# An antibody Fv against a DUF192 protein, replacement by replacement

The binder covers a surface made mostly of loops, where a threonine, a hydrophobic leucine–isoleucine–proline stretch and acidic side chains lie close together. The target is a DUF192 domain-containing protein from Mycoplasmopsis arginini. Nothing here is measured: structures and effects on binding are all computed.

Target sequence: MNITIGGKNIPGEYLTNPEDIQRGMMGRTSLDGCMVFKMSRGHHSFWMKNCLIPLDIVFVLNGRVTQIHRDCPPPDVHRMNPPRYTGIGDHVIEFEGGTCPDVKVGDKVGIYP

Starting binder: VH: EVQLVESGGGLVQPGGSLRLSCAASGFTFSDYFMSWVRQAPGKGLEWVSVINMNGKAYYADSVKGRFTISRHNSKNTLYLQMNSLRAEDTAVYYCARGVFYFDVWGQGTTVTVSS VL: DIVMTQSPSFLSASVGDRVTITCRASQGIRRFRLAWYQQKPGKAPKLLIYAADKLESGVPSRFSGSGSGTEFTLTISSLQPEDFATYYCQQMDRNNRSTFGQGTKLEIK

Predicted starting complex, target first:
């Protein structure tokens, strides 16, 4: 699967079932391209429990960016409650932190399963 | 309270085998990548191997094919099976916790490979 | 593998001096993959800096890290007698393989 965002075509993994979505980036030490989460339309809250790398987390609704969380750090070994990252969308797109194209809320996103 | 304790070092002849153990306590062992790092006498640190939470292992080229890292999560124990030992494998072997940085280290166990 | 090259390999300095140790990577690396360690004779290494610039708990604030891409630095702002040690940089690459720099031995005059 691939996406178009910020004028770039980016290959990705497409996650649609609840178990895959819950697992997400857990235990991964790198991400080439992106990870795309198919969600029910609505308000979502993502957290980085058991994630090992920093992530850019982008919420998308009807092919438009609704919220961007850049360079979200993995949980500090000294923190017990990792922060949550929220947005409204029908998809969430994760990138290795610092690799999401330079886009802003309202920009177009093409998602091609 | 968080501790790593290595054991199983000793004197062994070239071509011999040795198994190192690392006992972990004070943290949820199954949640962490674990590494072996060695240091030859008077030399710098050399990463040897890492094992992820699911048992997938990665090795330095200098030991690949001769050493096997493993873990037993219910026993909170990391292992290093060393086969076909060479004089160049003489070192202090440290057990270390972490992925991109090693925040907990054991005291080390000494392996001497000599005729 | 990514080769980590430290400079200098050996350094002699006085108490109170500002000391800078450089680590160069053979290819660019992300900041979250880079760490610095202190090792005193006969002891295990101790983590000082992780993610290039984050100070590990219990490490004195005179230690700091900086850099990105291929060049990273460890700075001791005012050298203390207990800072006599060897210092290492380290990274883990995208293939889960880690490498250390060759070390910088710091002696106090």
């Amino acid at each position: 699967m691939n996406i178009t965002i910020g004028g770039k075509n980016i290959p990705g993994e497409y996650l649609t079932n609840p178990e895959d979505i819950q697992r997400g980036m857990m235990g991964r030490t790198s991400l080439d391209g992106c990870m795309v989460f198919k969600m029910s339309r609505g308000h979502h809250s993502f957290w980085m429990k058991n994630c090992l790398i920093p992530l850019d987390i982008v919420f998308v609704l009807n092919g438009r960016v609704t919220q961007i969380h850049r360079d979200c750090p993995p949980p500090d070994v000294h923190r017990m409650n990792p922060p949550r990252y929220t947005g409204i969308g029908d998809h969430v797109i994760e990138f290795e932190g610092g690799t999401c194209p330079d886009v802003k809320v309202g920009d177009k996103v093409g998602i091609y399963p | 309270e968080v501790q790593l304790v290595e054991s199983g070092g000793g004197l062994v002849q070239p071509g011999g085998s040795l198994r190192l153990s690392c006992a972990a306590s004070g943290f949820t062992f199954s949640d962490y990548f674990m590494s072996w790092v060695r240091q030859a006498p008077g030399k710098g640190l050399e990463w040897v191997s890492v094992i992820n939470m699911n048992g997938k292992a990665y090795y330095a080229d200098s030991v690949k094919g001769r050493f096997t890292i493993s873990r037993h999560n219910s026993k909170n124990t990391l292992y290093l099976q060393m086969n076909s030992l060479r004089a160049e494998d003489t070192a202090v072997y440290y057990c270390a916790r972490g992925v991109f940085y090693f925040d907990v280290w054991g005291q080390g166990t000494t392996v001497t490979v000599s005729s | 593998d990514i080769v980590m090259t430290q400079s200098p390999s050996f350094l002699s300095a006085s108490v109170g001096d500002r000391v800078t140790i450089t680590c160069r990577a053979s290819q660019g690396i992300r900041r979250f993959r880079l760490a610095w360690y202190q090792q005193k004779p006969g002891k295990a290494p101790k983590l000082l800096i992780y993610a290039a610039d984050k100070l590990e708990s219990g490490v004195p604030s005179r230690f700091s890290g900086s850099g990105s891409g291929t060049e990273f630095t460890l700075t001791i702002s005012s050298l203390q007698p207990e800072d006599f040690a060897t210092y290492y940089c380290q990274q883990m690459d995208r293939n889960n393989r880690s490498t250390f720099g060759q070390g910088t031995k710091l002696e106090i005059k």

Numbering runs sequentially along each chain, and binder residues are labelled heavy or light. Each variant is compared with the parent, the best design up to that point.

## Heavy F33W and light Y50K

Heavy F33W with light Y50K is predicted to bind more tightly than the parent. In CDR-H1, tryptophan keeps the phenylalanine's contacts with target T29 and L52, and its larger ring may cover them better. The framework lysine gives up the tyrosine's hydrogen bond to target D76 and finds no lasting partner. Neither replacement can take sole credit, and both are carried forward.

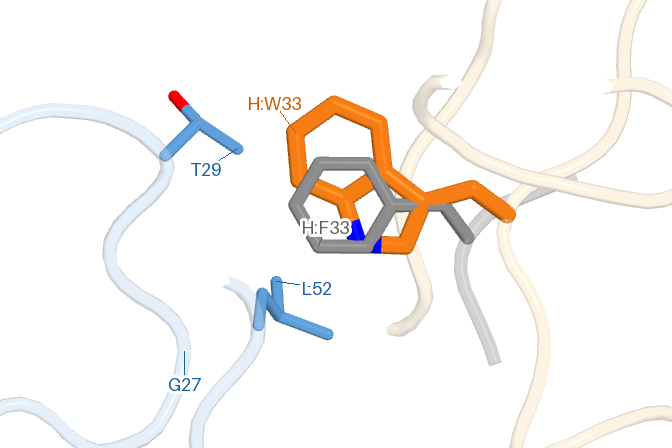
Heavy F33W beside target G27, T29 and L52, with the old side chain gray, the new one orange and target residues blue. In every panel, a dashed line is a polar contact in that particular model; the text counts only contacts that most of the models share.

## Heavy F100L

The predicted outcome of heavy F100L is a gain in binding. In CDR-H3, phenylalanine touches target T29, L52 and I53, whereas leucine touches only L52. Meanwhile, heavy V99 reaches target T29, and heavy W33 trades target L52 for a hydrogen bond to the target's G27 backbone. The smaller hydrophobic side chain may let its neighbours settle better. Leucine joins the parent.

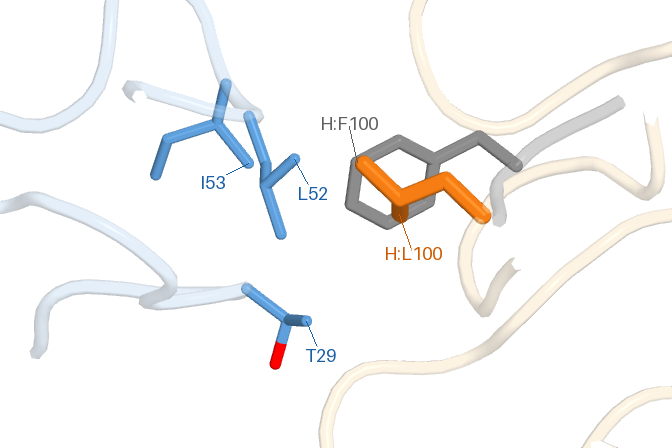
Heavy F100L with target T29, L52 and I53.

## Light K54R

The light K54R variant's modelled engagement with the target remains steady. This CDR-L2 lysine has no persistent contact, and arginine only grazes target P74, P75 and D76, apparently too lightly to matter. The parent keeps lysine.

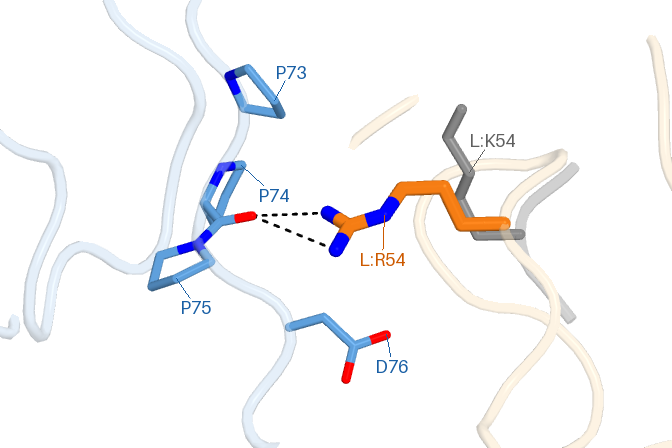
Light K54R near target P73, P74, P75 and D76.

## Light F32W and R94S

In predicted binding, light F32W with R94S makes the binder far inferior to the parent. In CDR-L1, tryptophan still lies against target I53, P54 and E96. In CDR-L3, serine loses the arginine's salt bridges to target D32 and E96, and light R30 also loses its bridge to E96. Either ring bulk or lost charge could be responsible, and neither replacement is kept.

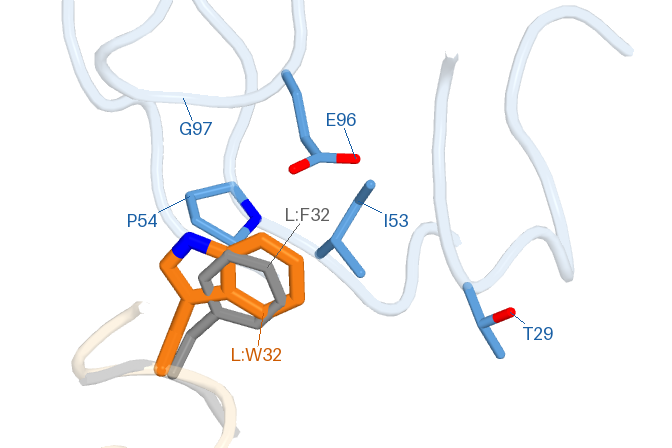
Light F32W with target T29, I53, P54, E96 and G97.

## Light F32Y and R33K

The model says light F32Y with R33K greatly weakens the interface. Tyrosine preserves the ring's contacts and adds a hydrogen bond to target E96. Its CDR-L1 neighbour, now lysine, loses the arginine's hydrogen bond to the target's T29 backbone and its salt bridge to E96. Positive charge alone may not substitute for arginine's broad hydrogen-bonding group, though the added hydroxyl could also be costly. Both are dropped.

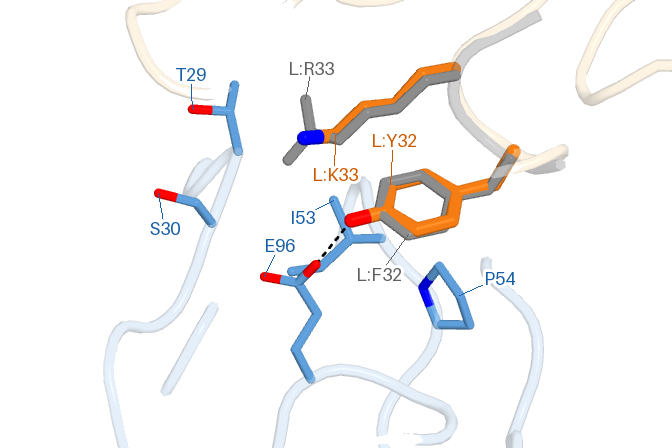
Light F32Y and R33K with target T29, S30, I53, P54 and E96.

## Light F32L and R94D

With light F32L and R94D, the expected result is a steep decline in binding. Leucine holds target I53 and P54 but not E96. Aspartate forfeits the arginine's salt bridges and may be repelled by target D32 and E96. The binder shifts, and light R30 and R33 lose their hydrogen bonds to the target backbone. The parent stands.

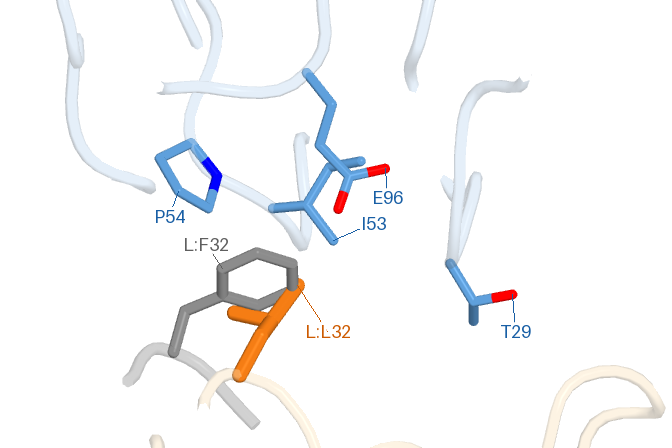
Light F32L with target T29, I53, P54 and E96.

## Heavy Y101K and light S57H

Heavy Y101K with light S57H is predicted to be a tighter binder than the parent. Neither side chain at heavy 101, in CDR-H3, makes a lasting target contact. In CDR-L2, histidine rests against target H78 as serine does, perhaps offering a broader face. The contacts do not reveal which replacement helps, and both enter the parent.

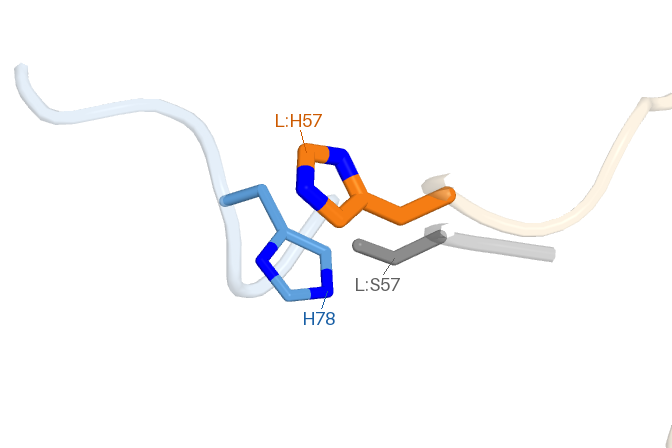
Light S57H beside target H78.

## Light R94L

The computed outcome of light R94L is no real change in binding. The salt bridges to target D32 and E96 vanish, and leucine merely brushes target S30, while heavy W33 gains target L52 and light M92 gains target T29. Salt bridges can be worth little when water competes for the charges. This points suspicion toward light 32 in the earlier pairs with R94S and R94D, without clearing either. Arginine stays.

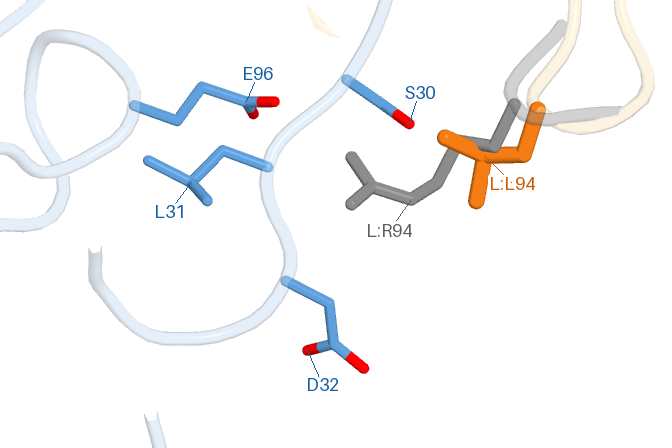
Light R94L with target S30, L31, D32 and E96.

## Heavy V99A and light F32D

With heavy V99A and light F32D, engagement with the target is expected to fade. Alanine in CDR-H3 loses the valine's contact with target T29. Aspartate keeps target P54 but loses I53 and E96, putting negative charge beside a hydrophobic patch and an acid. Both may contribute, and neither is retained.

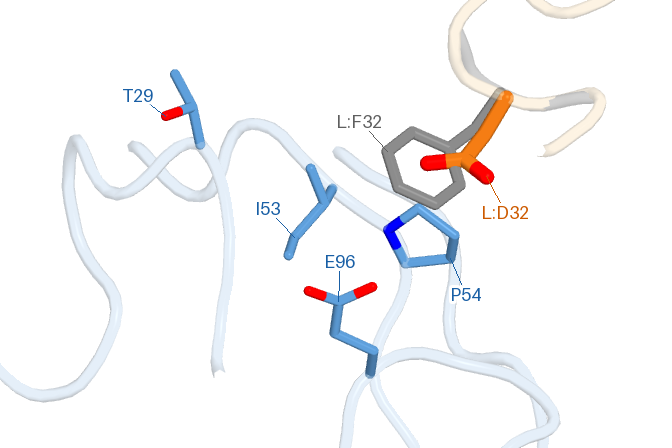
Light F32D with target T29, I53, P54 and E96.

## Heavy Y32S and light D93T

Heavy Y32S with light D93T leaves predicted binding on par with the parent. These CDR-H1 and CDR-L3 positions make no sustained target contact before or after. Light R94 gains contact with target S30 and a hydrogen bond to the target's L31 backbone, without evident benefit. The parent is unchanged.

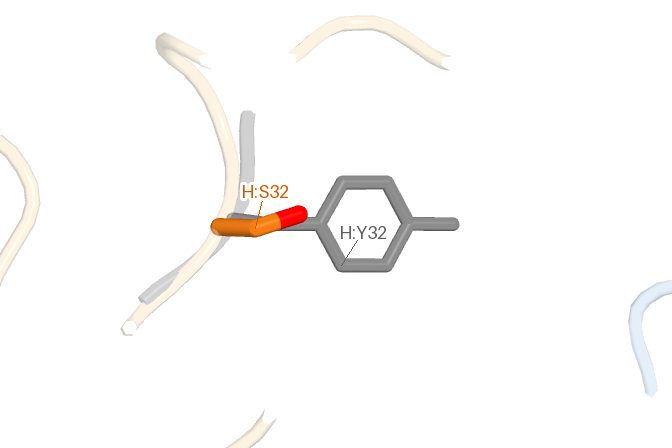
Heavy Y32S, with no target residue close enough to be drawn.

## Heavy M53L and light F32I

Modelling indicates that heavy M53L with light F32I weakens the interface severely. In CDR-H2, methionine lies against target G27, which leucine hardly reaches. Isoleucine keeps only target P54, losing I53 and E96. Both remain hydrophobic, so shape is the likelier problem. The pair is set aside.

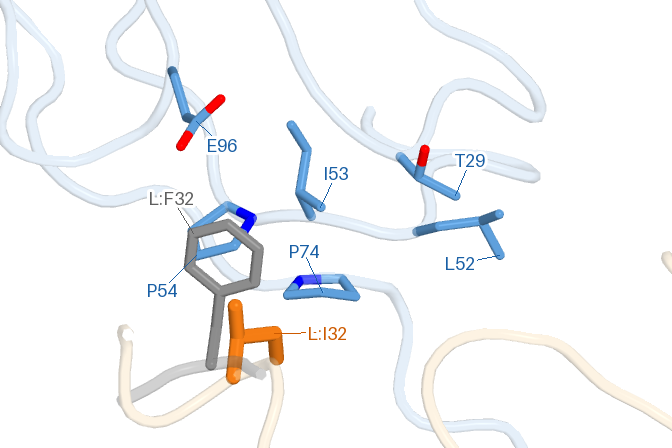
Light F32I with target T29, L52, I53, P54, P74 and E96.

## Heavy L100N and light F32L

The replacements are heavy L100N and light F32L, and predicted binding declines sharply. The variant cannot be placed reliably on the target, so its contacts are unknown. Losing both the leucine against target L52 and the ring against target I53, P54 and E96 plausibly undermines the hydrophobic centre of the interface. Neither is adopted.

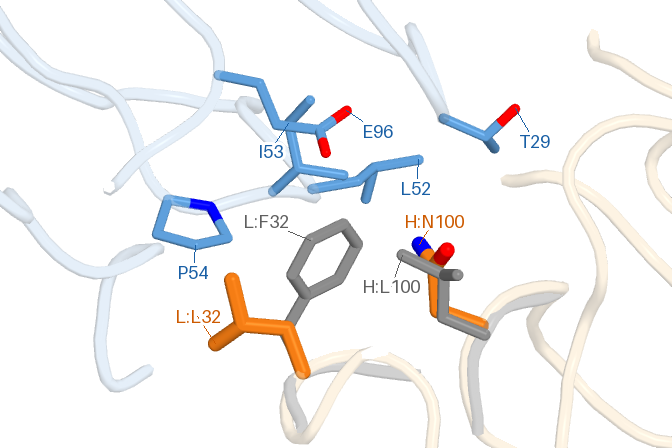
Heavy L100N and light F32L, laid onto the parent's pose, with target T29, L52, I53, P54 and E96.

## Light R33N

Light R33N is predicted to bind far more loosely than the parent. The shorter asparagine loses the hydrogen bond to the target's T29 backbone. Light R30 also loses its bond to the target's G97 backbone, and light F32 leaves target E96. This lone replacement suggests that arginine positions much of CDR-L1, which fits the earlier pair containing R33K. Arginine remains.

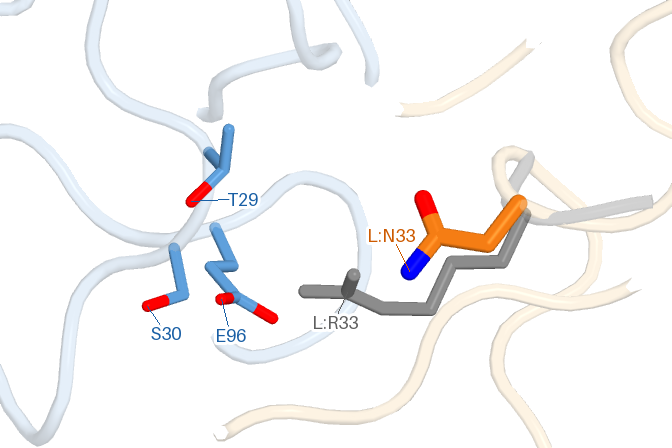
Light R33N with target T29, S30 and E96.

## Light R94V

The expected outcome of light R94V is essentially unchanged binding. Like leucine, valine gives up the salt bridges to target D32 and E96 and only skims target S30, while heavy W33 picks up target L52. The charge again appears dispensable, but with no gain the parent keeps it.

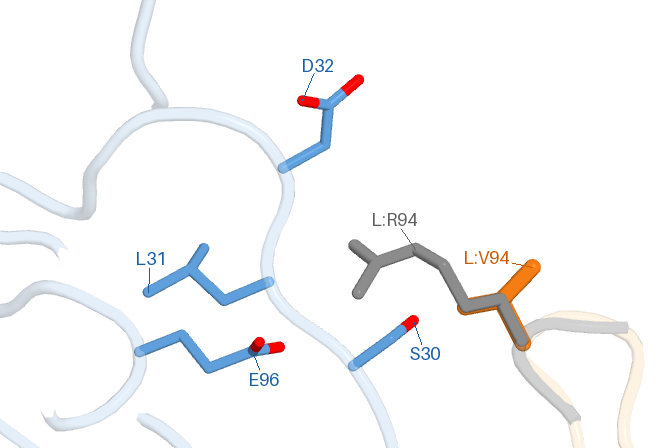
Light R94V with target S30, L31, D32 and E96.

## Heavy L100D

The heavy L100D variant's modelled hold on the target weakens. Leucine sits against target L52, while aspartate scarcely meets it. A carboxylate is costly to strip of water beside a hydrophobic side chain, and new contacts from heavy W33 and light M92 apparently do not compensate. Leucine is retained.

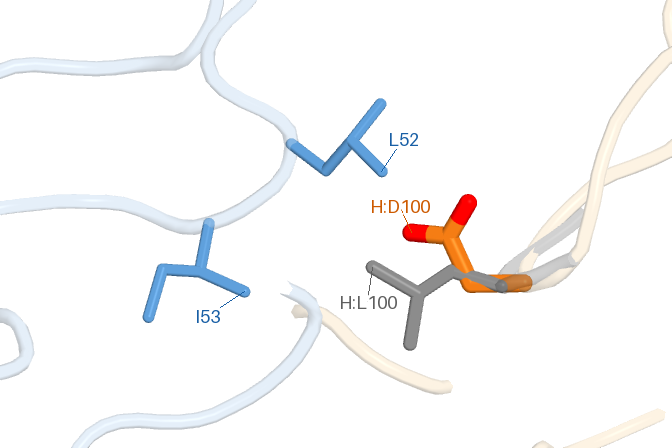
Heavy L100D with target L52 and I53.

## Heavy L100T and light F32L

For predicted binding, heavy L100T with light F32L falls far below the parent. No trustworthy placement emerges, so new contacts cannot be read. Threonine is smaller and more polar than the leucine facing target L52, and the ring at target I53 and P54 is gone too. Their separate costs are unknown, and both are discarded.

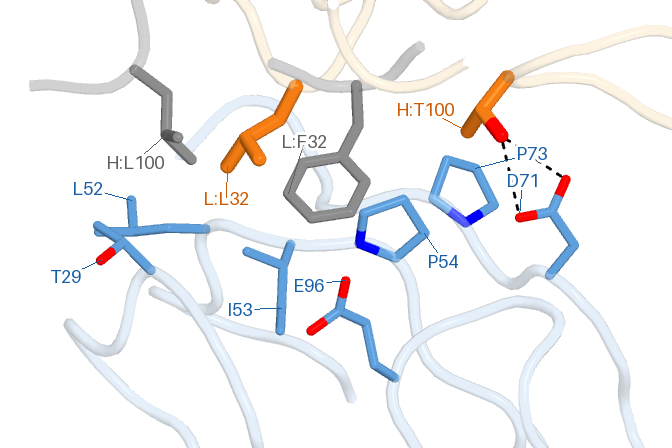
Heavy L100T and light F32L with target T29, L52, I53, P54, D71, P73 and E96.

## The best design

The best design carries heavy F33W, F100L and Y101K with light Y50K and S57H. It is predicted to bind far better than the starting binder, with a confidently modelled interface.

Final binder: VH: EVQLVESGGGLVQPGGSLRLSCAASGFTFSDYWMSWVRQAPGKGLEWVSVINMNGKAYYADSVKGRFTISRHNSKNTLYLQMNSLRAEDTAVYYCARGVLKFDVWGQGTTVTVSS VL: DIVMTQSPSFLSASVGDRVTITCRASQGIRRFRLAWYQQKPGKAPKLLIKAADKLEHGVPSRFSGSGSGTEFTLTISSLQPEDFATYYCQQMDRNNRSTFGQGTKLEIK

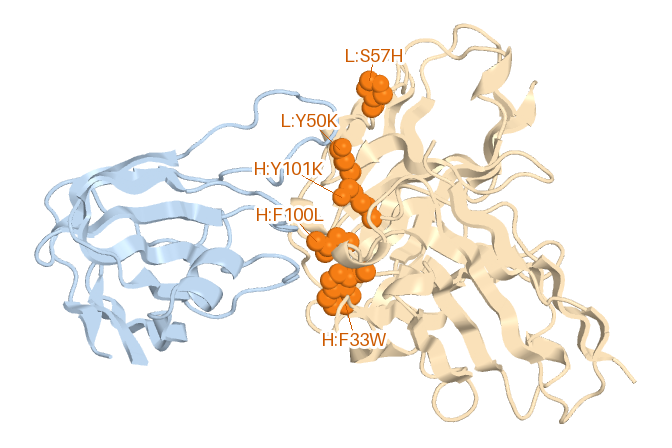
The final complex, with the target pale blue, the binder pale orange and side chains that differ from the start as orange spheres.

## What this target wants

The predictions favor arginine at light 33, bonded to the target's T29 backbone, and a hydrophobic side chain at heavy 100 against target L52, where leucine outperforms phenylalanine and aspartate. They also favor phenylalanine at light 32, across target I53, P54 and E96. Every variant that replaces it fares worse, although each carries a second replacement.

Around these positions, heavy W33, M53 and V99 cover target G27 and T29, and light H57 meets target H78. Light R30 engages target E96 and G97, and light N96 hydrogen-bonds to target T29. None of these is tested alone. Light 94 accepts leucine or valine despite losing its salt bridges, so a contact's presence does not establish its value.

On these predictions, avoid shortening light R33, putting an acid at heavy 100, or combining a polar heavy 100 with loss of the light F32 ring.